# Mutating a nanobody against a WXG100 family protein

The target was a WXG100 family type VII secretion target from Planctomycetota, possibly a single domain of the full protein.

Target sequence: MAFNLGRVTDCENRLQRDFVEFARLWSDVRETWQDERRAKFEQENLTSLGPSLNRFSAALRDFSDAVRKAERALDDEMTGNKSD

The starting binder was a nanobody of 125 residues: QVQLVESGGGVVQTGDSLMLSCTVSGHTSSIDAMGWFRQTPRKQREFVAAINVPIDFLIYGNSVKGRFTVSRDNAKNMVYLRMNSLKPEDTAVYFCAVDTSGNFEAAFGGEADYWGQGTQVTVSS

Folding the sequences together gives this model.
């Protein structure tokens, strides 16, 4: 069976939801931790996390689009070759 | 207090691109999230896209993923929404929103603290 792009989409949605939850929890931490050490921790450990996730999500989208294009091209070249 | 002013709306055709802008002014140091919502007469306000400010994470509603991009310019206190591959279903009043409460879940539900006046986007077929 061909790779299920629905599972890739579900994974991306789940990842977004988990990082939304993380962002909310971090906002709670920021309310009680407000010194230069917190700001340094953010700069060193967290400011690259959002952009990295954004790049990963975009890459998953590009992958899904490429697979759809490839599967369509193969279907166009073949007649009636479908599994159950 | 935070004030929000949107611009950039208009009438375009299916497949076009459009960029909305939002100027954010006032007391901006407490902002946890900035983003965009849209509303049609028949539906509740729909989440479109947002930026979590502390970690610069971008969040998109399912109906716009891959087509819309949210971004910001901190030096100008601006937030943007670039809309590509527009469809008639994207026709709505688009609102800029800012959350200062840290309750990001409530902001997704349309309970953000501050809202702009809205800008109309109409996509003709």
């Amino acid at each position: 069976m061909a790779f299920n792009l629905g599972r890739v989409t579900d994974c991306e949605n789940r990842l977004q939801r988990d990082f939304v939850e993380f962002a909310r929890l971090w906002s709670d931490v920021r309310e009680t931790w407000q010194d230069e050490r917190r700001a340094k921790f953010e700069q060193e450990n967290l400011t690259s996390l959002g952009p990295s996730l954004n790049r990963f999500s975009a890459a998953l989208r590009d992958f899904s689009d490429a697979v759809r294009k490839a599967e369509r091209a193969l279907d166009d070249e073949m007649t009636g070759n479908k599994s159950d | 207090q935070v004030q929000l002013v949107e611009s950039g709306g208009g009438v375009v055709q299916t497949g076009d691109s459009l960029m909305l802008s939002c100027t954010v002014s006032g007391h901006t140091s407490s902002i946890d999230a900035m983003g965009w919502f849209r509303q049609t007469p028949r539906k509740q306000r729909e989440f479109v896209a947002a930026i979590n400010v502390p970690i610069d994470f971008l969040i998109y509603g399912n109906s716009v993923k891959g087509r819309f991009t949210v971004s910001r310019d901190n030096a100008k206190n601006m937030v943007y929404l670039r809309m590509n591959s527009l469809k008639p279903e994207d026709t709505a009043v688009y609102f800029c929103a800012v959350d200062t409460s840290g309750n990001f879940e409530a902001a997704f539900g349309g309970e953000a603290d501050y809202w702009g006046q809205g800008t109309q986007v109409t996509v003709s077929s």

All structures and binding changes described here came from computation, and none was measured in a lab. Residues are numbered sequentially along each chain, without an antibody numbering scheme.

The nanobody sat against the target's helices mainly through its CDR2 loop. There, Phe57 lay among target Gln16, Phe19, Gly50 and Leu53, while the backbones of Asp56 and Leu58 hydrogen-bonded to target Asn54. From CDR3, Phe104 and Phe108 rested on target Val20, and Glu105 formed a salt bridge with target Arg24.

In each round, a script mutated the best design so far, called the reference. Mutations were carried forward only when the variant beat it.

1. The first round put aspartate in place of Pro54, threonine in place of Asp56 and asparagine in place of Leu58. The originals touched target Arg30, Pro51 and Asn54, respectively. For predicted binding, the set was harmful. No reliable pose emerged, so the cause was unclear.

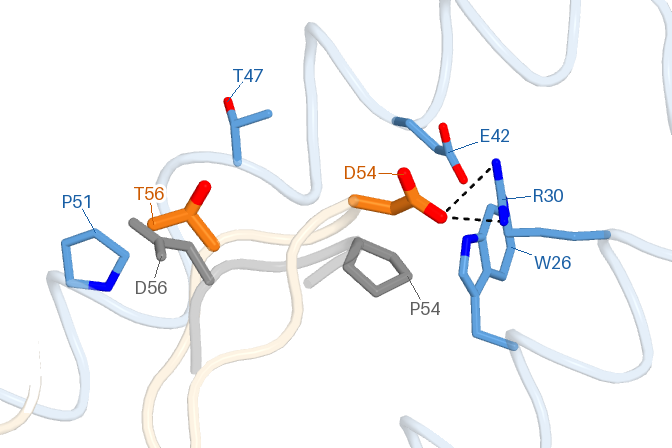
Threonine in place of Asp56 and aspartate in place of Pro54, with old side chains gray, new ones orange and target residues, including Arg30 and Pro51, blue. Only one of the repeated predictions is pictured each time, with dashes for its possible hydrogen bonds; the text counts only contacts that most of the models share.

2. Glycine went in place of Asn52, which grazed target Ala23, and serine in place of Gly102, which grazed target Arg24 and Ser27. Judged against the reference, the pair diminished predicted binding. The variant could not be placed with confidence; adding one glycine and removing another may have altered the loops.

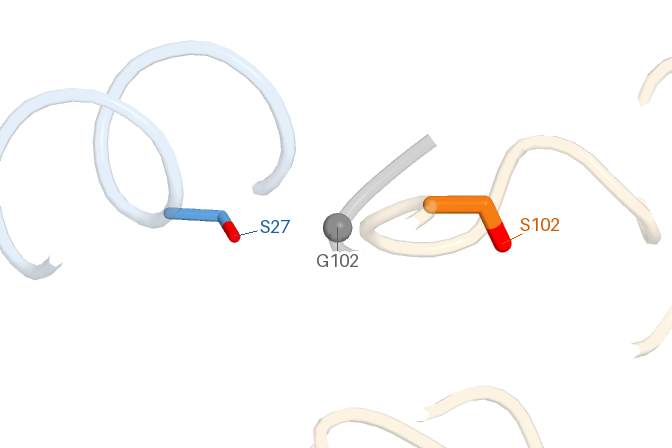
Serine in place of Gly102 near target Ser27, with the variant laid onto the earlier design's pose.

3. Next came leucine in place of Asp32, isoleucine in place of Asn52 and phenylalanine in place of Pro54. Asp32 had skimmed target Ser27 and Arg30, Asn52 had grazed target Ala23, and Pro54 had leaned on target Arg30. If tested, this variant would be expected to come out ahead, and it became the reference. Ile52 settled on target Val20 and Ala23, Phe54 spread across target Ala23, Trp26 and Arg30, and Ile55 reached target Phe19. Burying more nonpolar surface probably helped, though no single mutation could be credited.

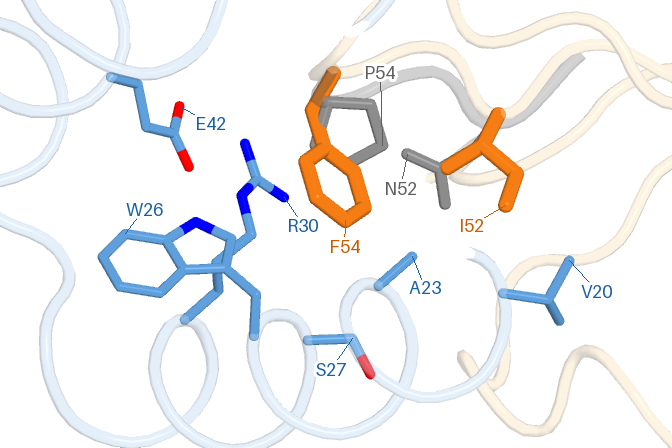
Phenylalanine in place of Pro54 and isoleucine in place of Asn52, with target Val20, Ala23, Trp26 and Arg30.

4. Proline in place of Ile55 and glutamate in place of Phe57 changed residues that both met target Phe19. The model's verdict was severely impaired binding. Without a dependable pose, plausible causes were a constrained backbone and a charge in a largely nonpolar site.

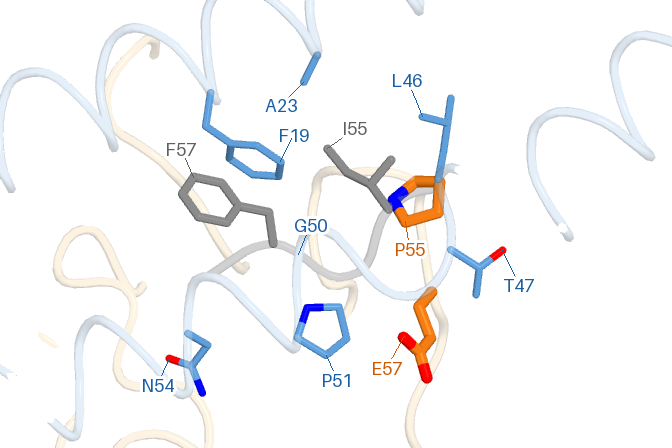
Proline in place of Ile55 and glutamate in place of Phe57, with target Phe19 and Gly50.

5. This round put phenylalanine in place of Leu32, threonine in place of Ile52 and aspartate in place of Phe104. Leu32 had brushed target Ser27 and Arg30, while the others together covered target Val20, Ala23 and Arg24. For modelled binding, the combination was detrimental. The pose was uncertain, but polar side chains may have suited that patch poorly.

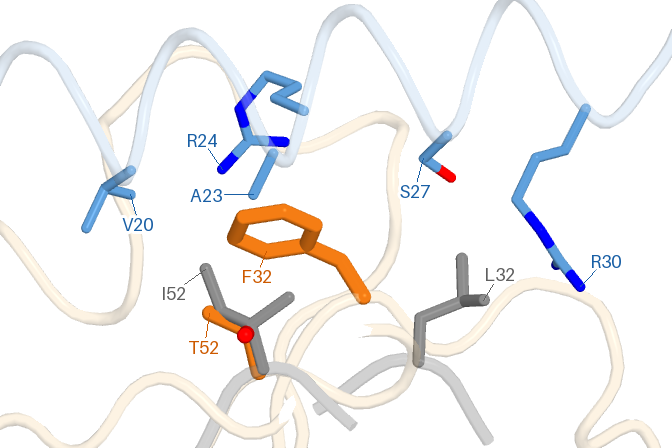
Phenylalanine in place of Leu32 and threonine in place of Ile52, with target Val20, Ala23 and Ser27.

6. Threonine went in place of Phe57, phenylalanine in place of Ile59 and leucine in place of Phe104. The originals had occupied the site around target Phe19, met target Gln16 and Val20, and covered target Ala23 and Arg24, respectively. Against the reference, predicted binding fell sharply. No trustworthy pose resulted, though losing the ring at binder position 57 was a likely contributor.

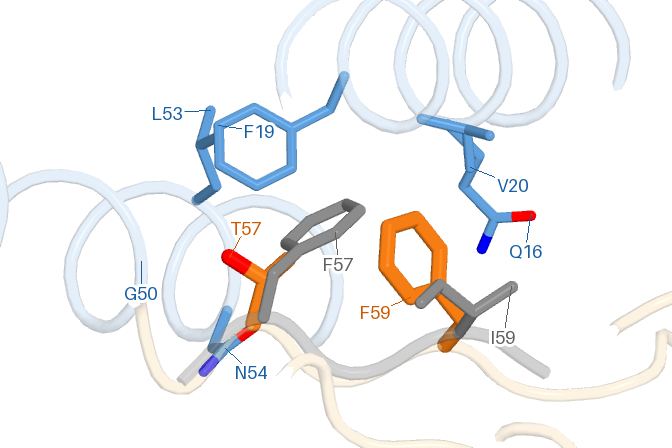
Threonine in place of Phe57 and phenylalanine in place of Ile59, with target Gln16, Phe19 and Val20.

7. Glutamine in place of Phe54 and glycine in place of Ile59 changed residues lying on target Ala23, Trp26 and Arg30, and on target Gln16 and Val20. In a test, the variant would be expected to trail the reference. Gln54 kept only target Trp26, Gly59 scarcely reached target Gln16, and Phe104 left target Ala23 and Arg24. Thinner packing probably explained the drop.

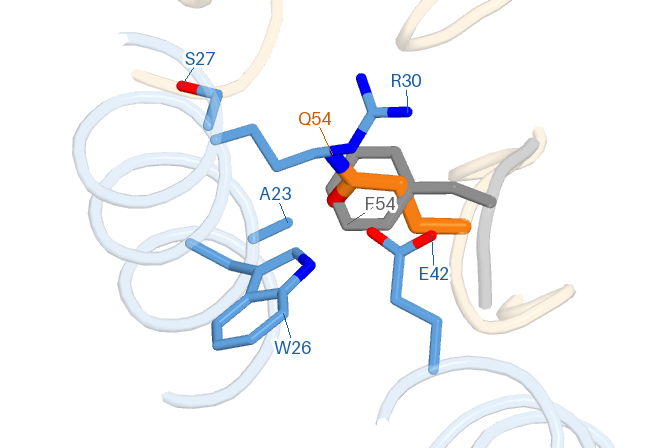
Glutamine in place of Phe54, with target Ala23, Trp26 and Arg30.

8. Serine went in place of Phe54, valine in place of Ile55 and glycine in place of Asp56, whose target partners included Trp26, Phe19 and Pro51, respectively. The model reported impaired binding. Ser54 and Val55 made only glancing contacts, while Gly56 kept the backbone hydrogen bond to target Asn54. The smaller residues apparently left the site underfilled.

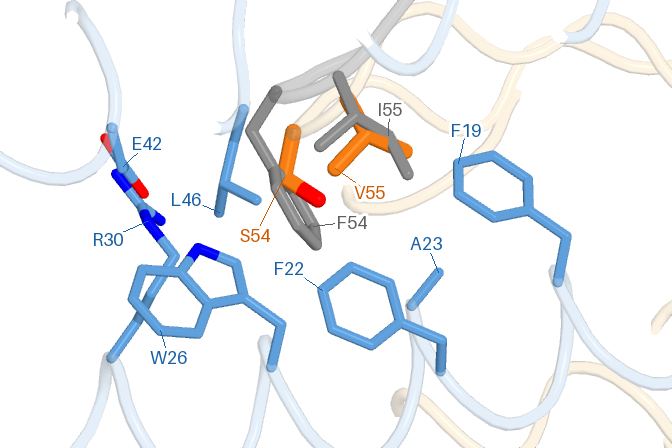
Valine in place of Ile55 and serine in place of Phe54, with target Phe19, Phe22 and Trp26.

9. Serine in place of Phe54 and valine in place of Ile55 returned, now with valine in place of Ile52, which had covered target Val20 and Ala23. For predicted binding, this was very harmful. No clear pose formed, perhaps because so much of the loop's nonpolar surface was trimmed at once.

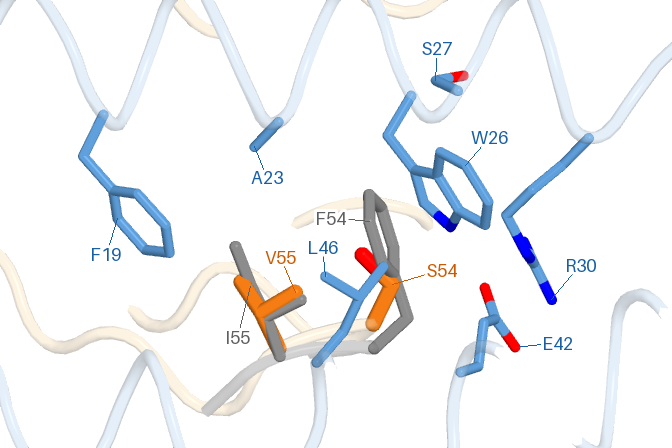
Valine in place of Ile55 and serine in place of Phe54, with target Ala23, Trp26 and Arg30.

10. This round put glycine in place of Phe54, serine in place of Asp56 and valine in place of Thr100. The first two had partners including target Trp26 and Pro51; Thr100 had no stable contact. Judged against the reference, the set weakened computed binding. The pose was unresolved, with the missing ring again a suspect.

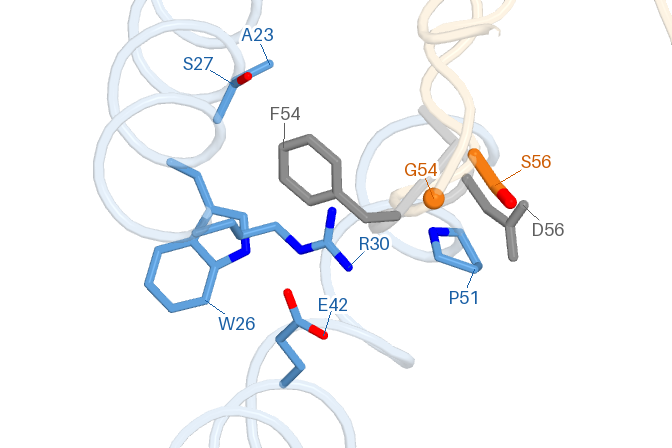
Glycine in place of Phe54 and serine in place of Asp56, with target Trp26, Arg30 and Pro51.

11. Tyrosine went in place of Ile52, which sat on target Val20 and Ala23, and glycine in place of Ser101, which grazed target Glu31. The variant was predicted to finish behind the reference. Tyr52 kept the same partners and Leu32 gained target Ala23 and Arg24. However, Ile55 moved from target Phe19 to Phe22, Asp56 left target Pro51, and binder Lys65 lost a hydrogen bond to target Asn13. The bulkier ring may have shifted the nanobody.

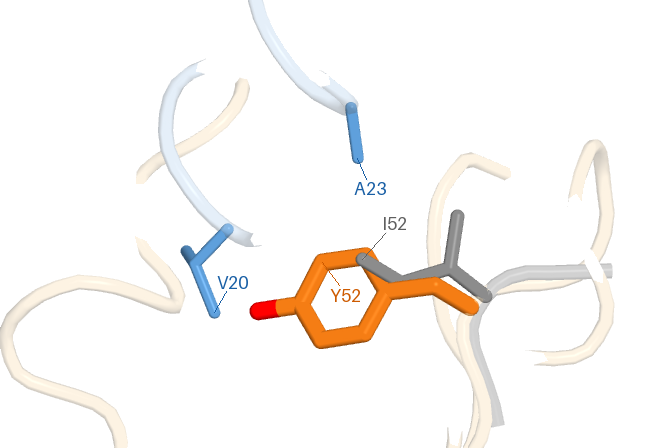
Tyrosine in place of Ile52, with target Val20 and Ala23.

12. Leucine in place of Ile55 and glutamine in place of Phe104 altered residues touching target Phe19, and target Ala23 and Arg24. The model indicated essentially unaltered binding. Leu55 met target Phe22 and made a backbone hydrogen bond with target Gly50, Leu32 gained target Ser27, and Gln104 had no lasting contact. Gains and losses may have cancelled.

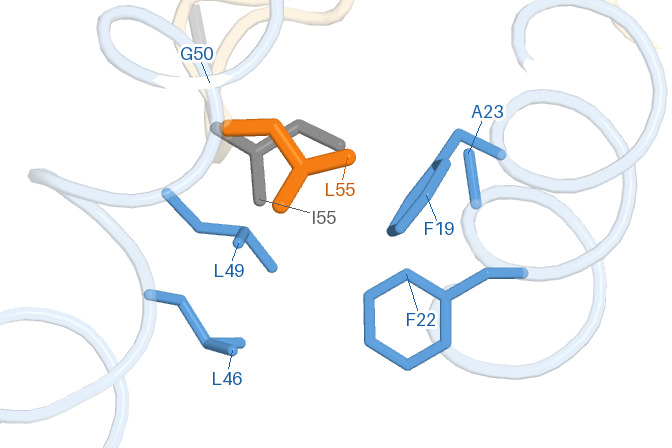
Leucine in place of Ile55, with target Phe19, Phe22 and Gly50.

13. Glutamate went in place of Ile55, methionine in place of Leu58 and leucine in place of Phe108, which had touched target Phe19, Asn54 and Val20, respectively. For predicted binding, the set was largely inconsequential. Each replacement kept that partner, which probably explained the tolerance. Glu55 also reached target Ala23, while Asp56 left target Pro51.

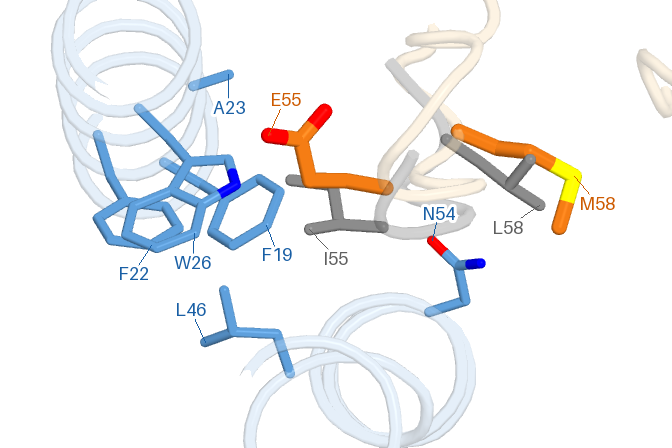
Glutamate in place of Ile55 and methionine in place of Leu58, with target Phe19, Ala23 and Asn54.

14. Asparagine in place of Ile55 and valine in place of Phe104 revisited the contacts with target Phe19, Ala23 and Arg24. Relative to the reference, they reduced modelled binding. Asn55 lay against target Phe19 and Gly50, Val104 only brushed target Val20, and Phe54 traded target Arg30 for Phe22 and Leu46. Either that shift or the looser CDR3 contact could have been responsible.

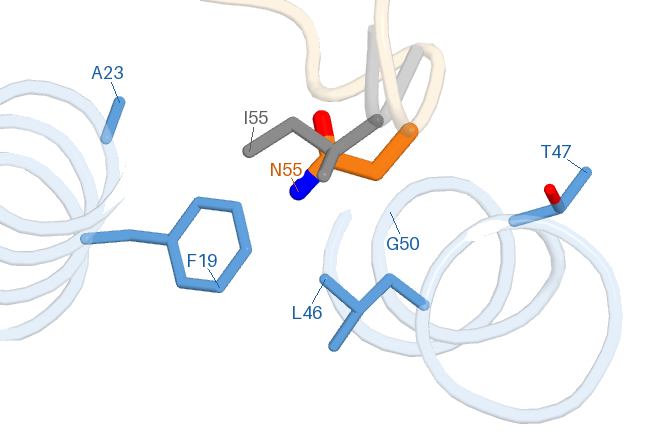
Asparagine in place of Ile55, with target Phe19, Leu46 and Gly50.

15. Isoleucine went in place of Met34, which had no persistent target contact, and glycine in place of Phe54, which spanned target Ala23, Trp26 and Arg30. If tested, the variant would be expected to land far behind the reference. It had no convincing pose. Glycine probably cost packing and loosened the loop, although an effect of Ile34 on the fold could not be excluded.

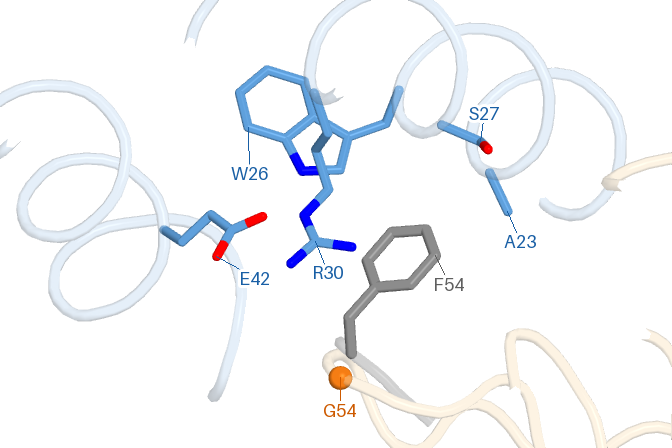
Glycine in place of Phe54, with target Ala23, Trp26 and Arg30.

16. Arginine in place of Phe57 and asparagine in place of Ile59 changed the side chains around target Gln16, Phe19 and Val20. The model returned greatly impaired binding. No pose was reliable, but as in round 4, a charge at binder position 57 may have been a poor match for target Phe19 and Leu53.

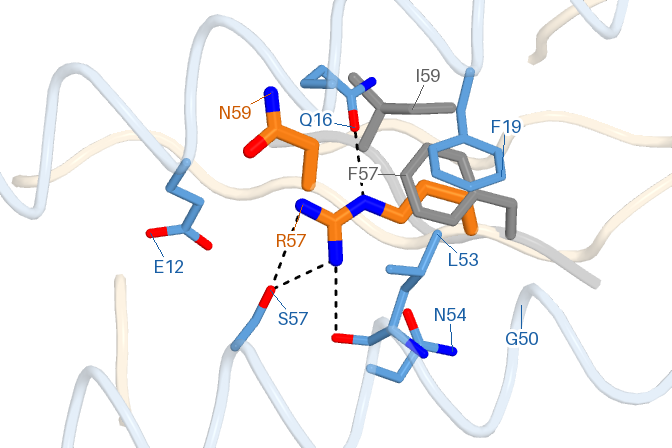
Arginine in place of Phe57 and asparagine in place of Ile59, with target Gln16, Phe19 and Leu53.

17. Asparagine went in place of Asp56, which contacted target Pro51 and Asn54, and tyrosine in place of Phe57, which lay among target Gln16, Phe19, Gly50 and Leu53. For predicted binding, the pair was highly beneficial, and the variant became the reference. Tyr57 kept the ring's partners and added target Asn54, while Asn56 rested on target Thr47 and Pro51. Ile55 gained a backbone hydrogen bond with target Gly50 and Leu32 settled on target Arg30, although binder Ile59 and Lys65 lost their contacts. A ring with a polar tip and an uncharged neighbour may together have seated the loop more snugly.

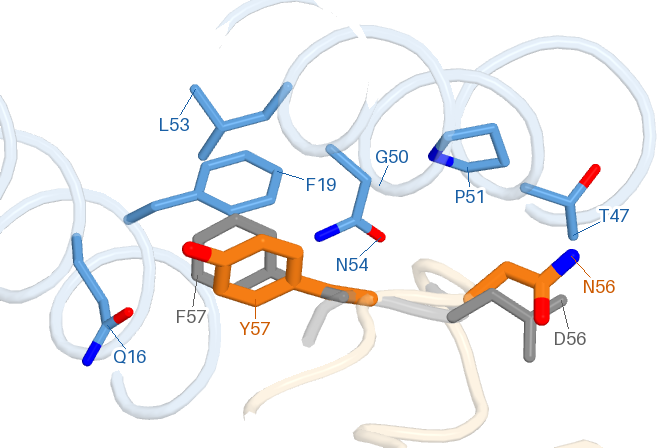
Tyrosine in place of Phe57 and asparagine in place of Asp56, with target Phe19, Thr47, Pro51 and Asn54.

18. This round put valine in place of Ile55, which touched target Phe19, Leu46 and Gly50, and phenylalanine in place of Ala107, which had no regular target partner. Judged against the reference, the pair improved predicted binding and was carried forward. Val55 retained target Phe19 and the backbone bond to Gly50, Phe107 found no consistent partner, and Glu105 gained packing on target Val20. These contacts did not clearly explain the gain.

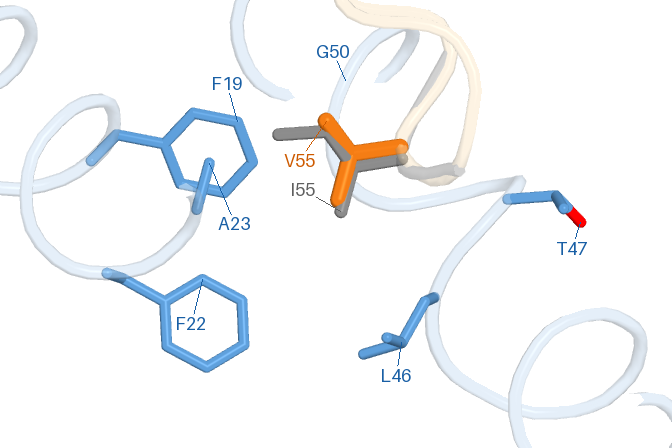
Valine in place of Ile55, with target Phe19, Leu46 and Gly50.

19. Glycine went in place of Phe54, phenylalanine in place of Tyr57 and arginine in place of Glu105, whose target partners included Trp26, Phe19 and Val20, respectively. The variant was predicted to come out far behind the reference. Its pose was undetermined. Losing Phe54 fitted earlier declines, though the other mutations may have contributed.

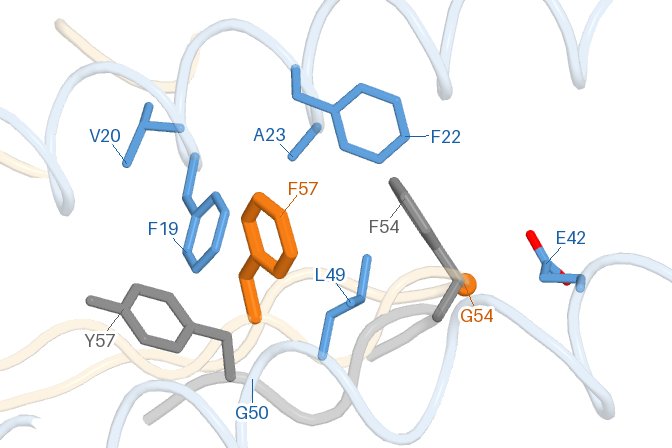
Phenylalanine in place of Tyr57 and glycine in place of Phe54, with target Phe19, Ala23 and Gly50.

The best design overall came from round 18, with a confidently modelled interface and far better predicted binding than the start. Its new residues were Leu32, Ile52, Phe54, Val55, Asn56, Tyr57 and Phe107.

Final sequence: QVQLVESGGGVVQTGDSLMLSCTVSGHTSSILAMGWFRQTPRKQREFVAAIIVFVNYLIYGNSVKGRFTVSRDNAKNMVYLRMNSLKPEDTAVYFCAVDTSGNFEAFFGGEADYWGQGTQVTVSS

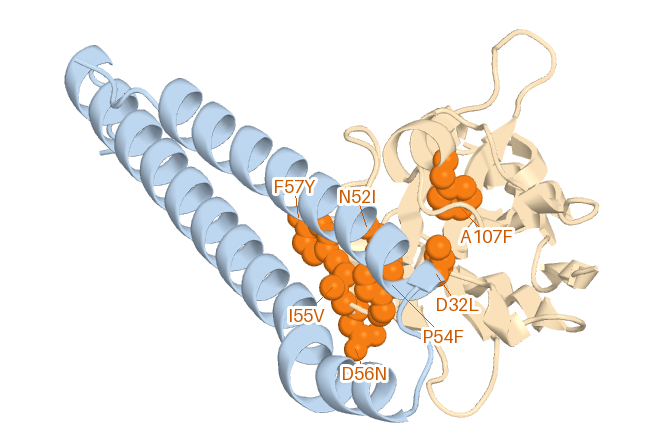
The whole final complex, with the target pale blue, the binder pale orange and side chains that differ from the start as orange spheres.

The predictions favored a binder anchored by two aromatic residues in CDR2: phenylalanine at 54, across target Ala23, Trp26 and Arg30, and tyrosine at 57, among target Gln16, Phe19, Gly50, Leu53 and Asn54. Around them, they favored a medium-sized nonpolar residue at 52 against target Ala23, a neutral asparagine at 56 that hydrogen-bonded to the backbone of target Thr47, and backbone hydrogen bonds from positions 55 and 58 to target Gly50 and Asn54.

Binder positions 55, 58 and 108 accepted some variety when contact was preserved. CDR3 added packing around target Val20, though Phe104 was replaceable in one combination. The changes to avoid were small or polar residues at 54 and charged or other nonaromatic residues at 57, since every variant that gave up either ring was predicted to bind worse. Because mutations always came in groups, these preferences remain inferences from combinations.